Engineer: A loop leucine of the target, a bacterial Relaxase/Mobilisation nuclease domain-containing protein, lies against CDR1 of our starting nanobody.

The target is: MDKDYDILKVIWHADGGDEYSTNATKYPSNEDCVGLRGYGVDADDPATAKMQFDSLSKYHGNEGKNEFIQFMISPLKETAPDAETAMEIADQVLDPLKDEYLILIGAHKKEHQKSDYHTHGYVGTTNLETGKMLHPTNKLNYAMAQRMADTIQKPVELVIERKNKSPEPDSSQNGGNNTEKKKDFTRIFYPHKNTND

The starting binder is: QVKLQQSGGGLVQPGGSLRLSCAASESIAGIKVVGWYRQAPGNQRELVATILRSGAVIYADSVKGRFTISRDNAKNTVYLQMNNLEPGDTAVYYCNLATGRRYRGGNNYWGQGTQVTVSS

Analyst: The structures and outcomes here are all computed from models of the complex, not measured. Numbering is sequential along each chain, without an antibody scheme. Each variant mutates the incumbent, the best binder so far.

Engineer: What do p.Leu52Asp and p.Ile58Thr do in CDR2?

Analyst: They are predicted to be severely damaging. Binder Leu52 grazes target Leu56 and Leu128, and Ile58 rests against target Ser55 and Tyr59. Polar replacements may suit this partly hydrophobic surface poorly, but the variant has no reliable pose to inspect.

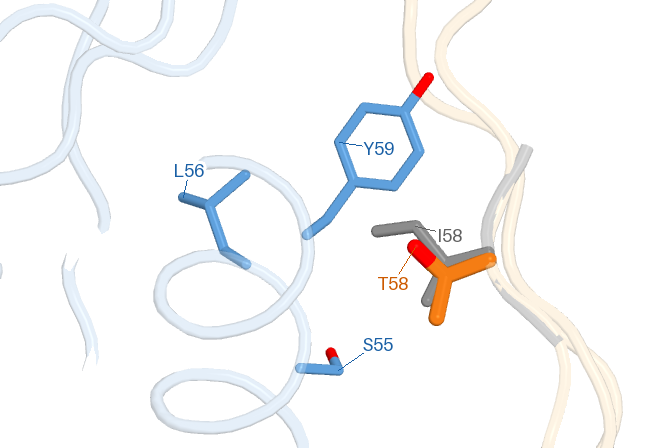
p.Ile58Thr overlaid on the earlier pose, with the old side chain gray, the new one orange, and target Ser55, Leu56 and Tyr59 blue. Throughout, dashed lines are the polar contacts of just the one model drawn; the description keeps to bonds found in a majority of the models.

Engineer: And p.Val57Met in CDR2, with p.Ala98Tyr, p.Arg101Leu and p.Asn108Gly in CDR3?

Analyst: Computed binding goes down. Binder positions 57 and 98 keep their neighbours, but Leu101 trades a salt bridge to target Asp95 for contact with target Tyr39, and Gly108 loses a hydrogen bond to the target's Val41 backbone. The pose also shifts, and no single mutation can be blamed.

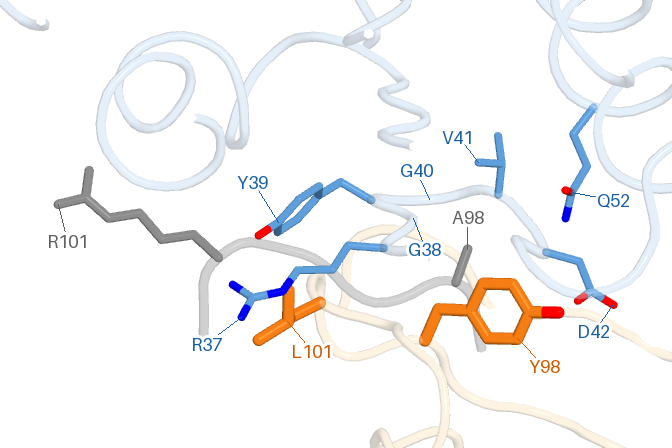
p.Ala98Tyr and p.Arg101Leu with target Tyr39, Gly40, Val41 and Asp42.

Engineer: What about p.Arg101Leu with p.Asn108Asp?

Analyst: That variant ranks lower. Its placement is uncertain, so the new contacts are unknown. Binder Asn108 sits against target Asp42, where an aspartate might be repelled.

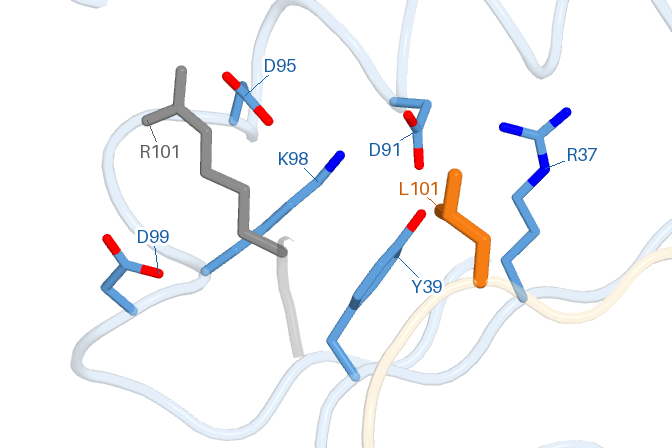
p.Arg101Leu overlaid on the earlier pose, with target Tyr39, Asp95 and Asp99.

Engineer: Suppose we combine p.Lys32Tyr, p.Ser54Ala, p.Arg101Tyr and p.Gly105Phe, across all three CDRs?

Analyst: They are predicted to destabilize the complex greatly. The incumbent's Lys32 hydrogen-bonds to the target's Asp99 backbone, while Ser54 and Gly105 skim target Glu129 and Tyr39. Three new aromatics may be hard to fit, but no dependable pose confirms that.

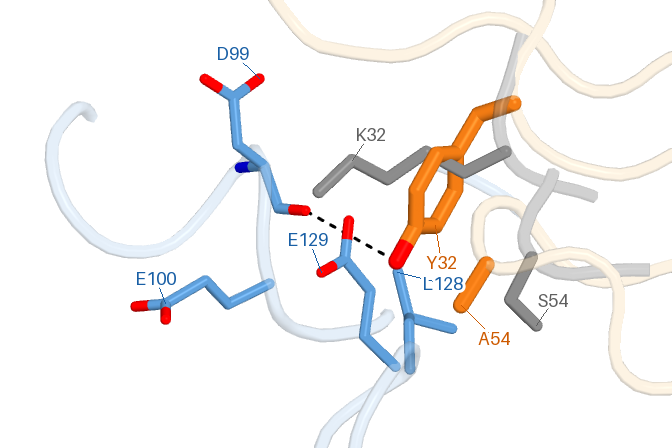
p.Lys32Tyr and p.Ser54Ala with target Asp99, Leu128 and Glu129.

Engineer: And p.Ala98Gly alone?

Analyst: It is predicted to be tolerated, ranking about level, so the incumbent stays. Contact with target Gly40 loosens, suggesting the binder's methyl group contributes little.

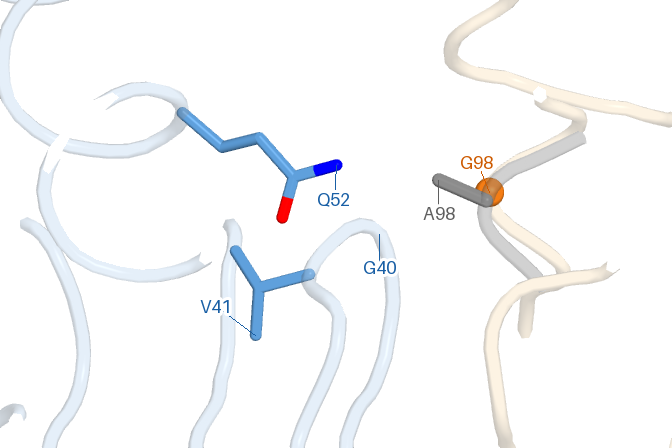
p.Ala98Gly with target Gly40, Val41 and Gln52.

Engineer: How do p.Leu52Thr, p.Ile58Leu, p.Tyr103Gly and p.Asn107Lys fare?

Analyst: The modelled interface improves, and all four enter the incumbent. Binder Thr52 hydrogen-bonds to target Glu129, as Ser54 now does, and Leu58 lies against target Leu56 and Tyr59. In CDR3, position 103 has no stable contact either way and 107 stays peripheral. Hydroxyls meeting a carboxylate plausibly help, though no mutation is isolated.

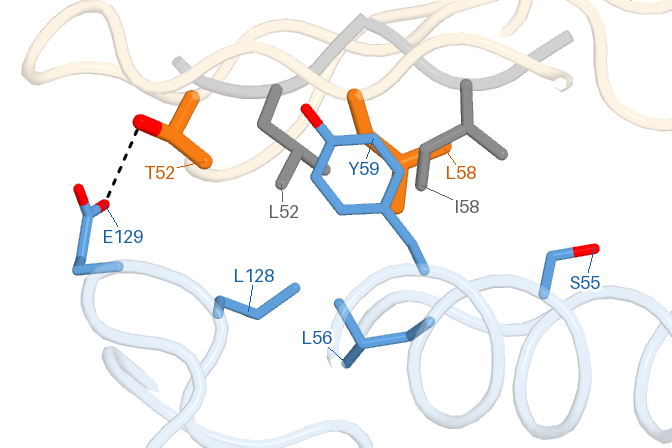
p.Ile58Leu and p.Leu52Thr with target Leu56, Tyr59, Leu128 and Glu129.

Engineer: What follows from p.Leu58Gln?

Analyst: Computed binding goes up, making this the incumbent. Binder Gln58 keeps the packing against target Leu56 and Tyr59, and its amide adds a hydrogen bond to that leucine's backbone. Binder Arg53 also gains a salt bridge to target Asp99, so the benefit may be partly indirect.

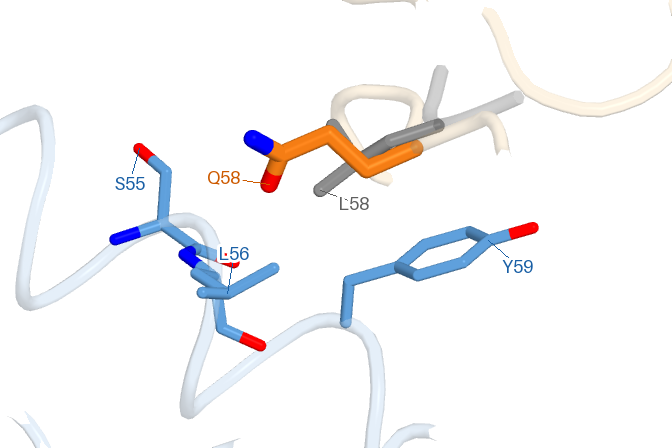
p.Leu58Gln with target Ser55, Leu56 and Tyr59.

Engineer: And p.Arg53Ala, p.Ala56Arg, p.Arg101Thr and p.Gly106Ser together?

Analyst: The modelled interface deteriorates. Binder Arg56 and Ser106 gain hydrogen bonds to the target backbone at Glu129 and Gly38. However, the salt bridges from Arg53 to target Asp99 and from Arg101 to target Asp95 and Asp99 vanish, and Thr52 stops packing against target Leu128. Which change matters is unresolved.

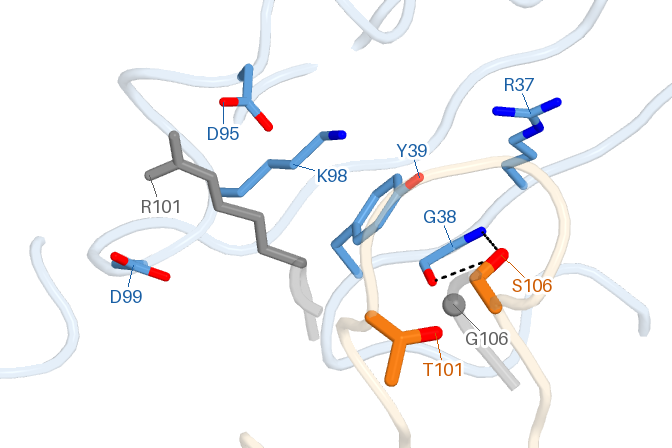
p.Gly106Ser and p.Arg101Thr with target Gly38, Tyr39, Asp95 and Asp99.

Engineer: What about p.Thr52Tyr with p.Gly105Asn?

Analyst: That ranks far lower. Binder Tyr52 reaches target Gln52, Leu102 and Leu128 but loses the Glu129 hydrogen bond, and Asn105 finds no lasting partner. The pose moves and CDR1 loses contacts, perhaps because the ring needs too much room.

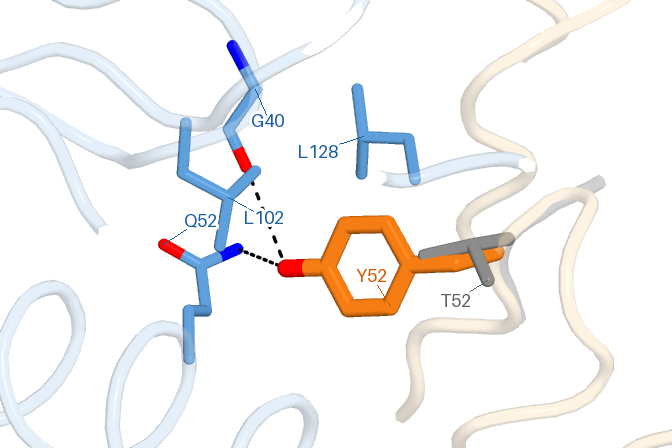
p.Thr52Tyr, with the old binder overlaid on the new pose, beside target Gln52, Leu102 and Leu128.

Engineer: And p.Ala98Leu with p.Gly106Lys?

Analyst: Computed binding falls sharply. Binder Leu98 touches target Val41 as well as Gly40, while Lys106 loses glycine's light contact with target Gly38 and Tyr39. These contacts don't explain so large a drop.

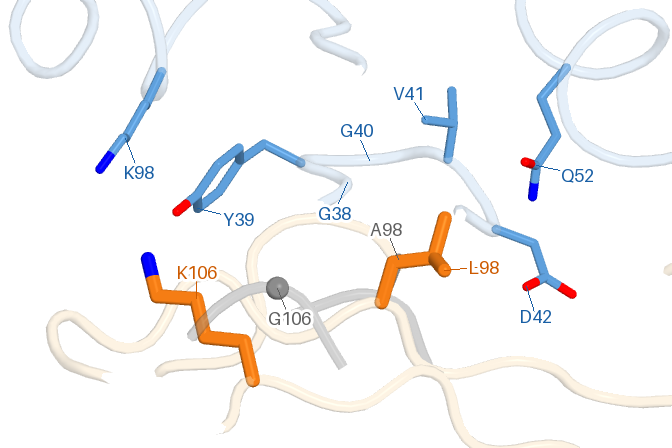
p.Ala98Leu and p.Gly106Lys with target Gly38, Tyr39, Gly40 and Val41.

Engineer: What does p.Thr52Met do?

Analyst: It is predicted to be highly damaging. Methionine still meets target Leu128 but cannot donate threonine's hydrogen bond to Glu129. Binder Ala56 also leaves that glutamate, and Gln58 loses its bond to the target backbone.

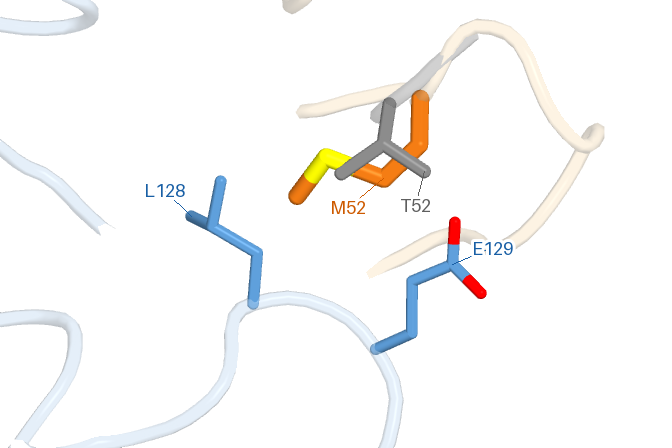
p.Thr52Met with target Leu128 and Glu129.

Engineer: And the charge reversal p.Arg101Glu?

Analyst: Computed binding is essentially unchanged, and the incumbent stays. The salt bridges to target Asp95 and Asp99 disappear, leaving Glu101 brushing target Tyr39. Those bridges appear dispensable, so their loss alone probably doesn't explain the earlier declines.

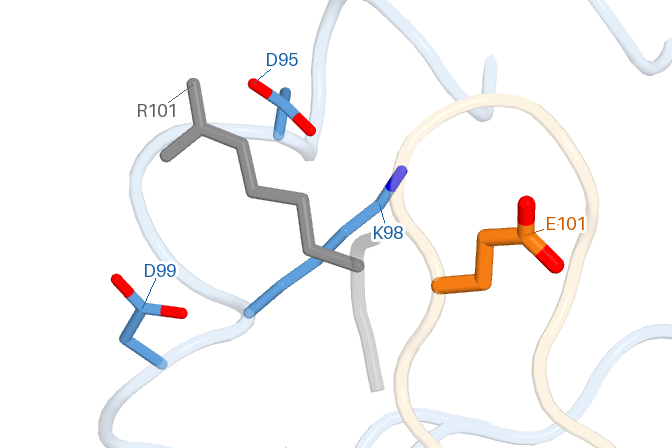
p.Arg101Glu with target Asp95, Lys98 and Asp99.

Engineer: How does p.Thr52Val compare?

Analyst: It is predicted to destabilize the complex strongly. Valine keeps contact with target Leu128 but loses Glu129, and binder Gln58 comes away from target Leu56. Since valine is roughly threonine with a methyl replacing the hydroxyl, this points to the hydrogen bond, beyond size alone.

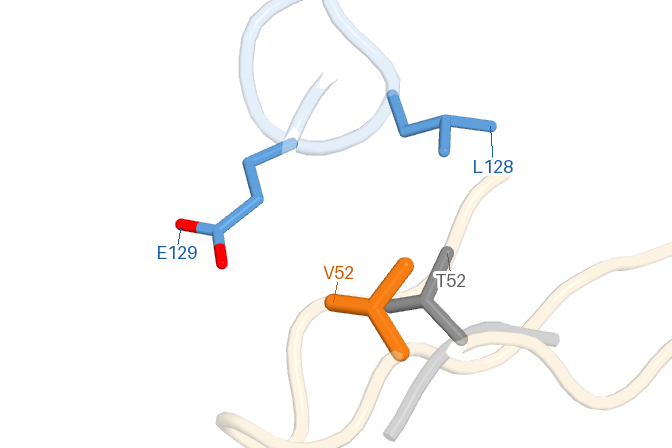
p.Thr52Val with target Leu128 and Glu129.

Engineer: What about p.Lys32Tyr, p.Tyr59Thr, p.Arg101Met and p.Asn108Phe?

Analyst: The modelled interface deteriorates markedly. The incumbent's Lys32 hydrogen-bonds to the target backbone at Tyr39, Lys98 and Tyr101, whereas tyrosine bonds at Asp99 instead. Binder Phe108 swaps its bond to target Val41 for broader packing, Met101 forms no salt bridges, and binder position 59 stays marginal. Lost backbone bonds are a plausible cause, though not isolated.

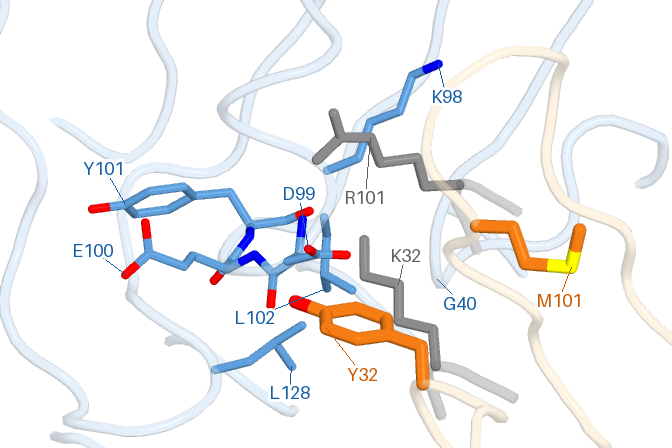
p.Lys32Tyr and p.Arg101Met with target Lys98, Asp99, Tyr101 and Leu128.

Engineer: And p.Ser54Leu with p.Gln58Leu?

Analyst: The pair is predicted to be advantageous and is carried forward. Binder Leu54 packs against target Glu129 instead of hydrogen-bonding, and Leu58 keeps its packing without the backbone bond. Binder Arg53 loses its salt bridge, while Thr99 and Arg102 gain backbone hydrogen bonds with target Gly40 and Asp99. Glutamine outranks leucine at 58 in the single mutation, so Leu54 may drive this gain, but it is never assessed alone.

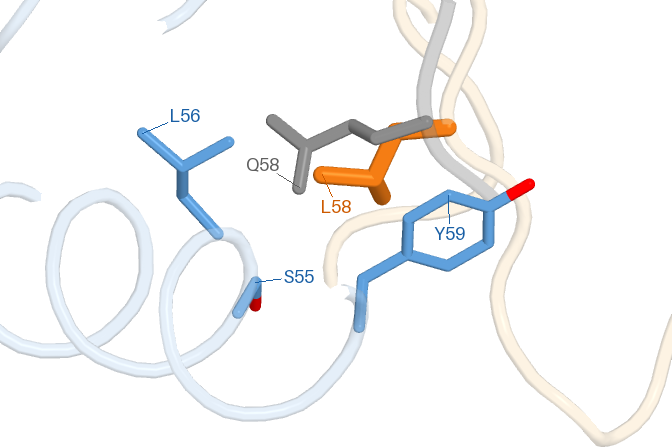
p.Gln58Leu with target Ser55, Leu56 and Tyr59.

Engineer: Which design ranks highest overall?

Analyst: That last variant, far above the start and with a confidently predicted interface. It carries p.Leu52Thr, p.Ser54Leu, p.Ile58Leu, p.Tyr103Gly and p.Asn107Lys.

Its sequence is: QVKLQQSGGGLVQPGGSLRLSCAASESIAGIKVVGWYRQAPGNQRELVATITRLGAVLYADSVKGRFTISRDNAKNTVYLQMNNLEPGDTAVYYCNLATGRRGRGGKNYWGQGTQVTVSS

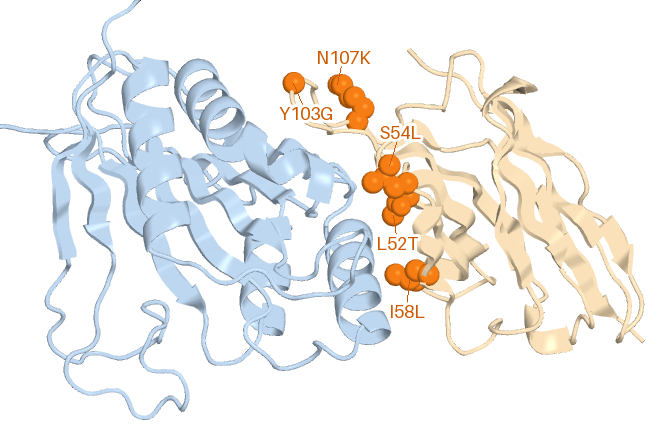
The final complex, with the target pale blue, the binder pale orange, and side chains that differ from the start as orange spheres.

Engineer: So what does this target want from a binder?

Analyst: The predictions most clearly favor threonine at binder position 52, small enough to sit beside target Leu128 while hydrogen-bonding to Glu129. They favor leucine or glutamine at 58 against target Leu56 and Tyr59, with Leu54 and Leu58 the best pairing seen.

They also support keeping binder Lys32 and Asn108, which bond to the target backbone, and a small residue at 98 facing target Gly40, although that evidence comes mostly from combined mutations. Framework Tyr37, Leu47 and Trp110 cover the target helix around Met51 but are never varied. The charge at binder position 101 seems to matter little. The predictions disfavor bulky or purely hydrophobic replacements for Thr52 and, less certainly, aromatics at 32 or 108 and large side chains at 98.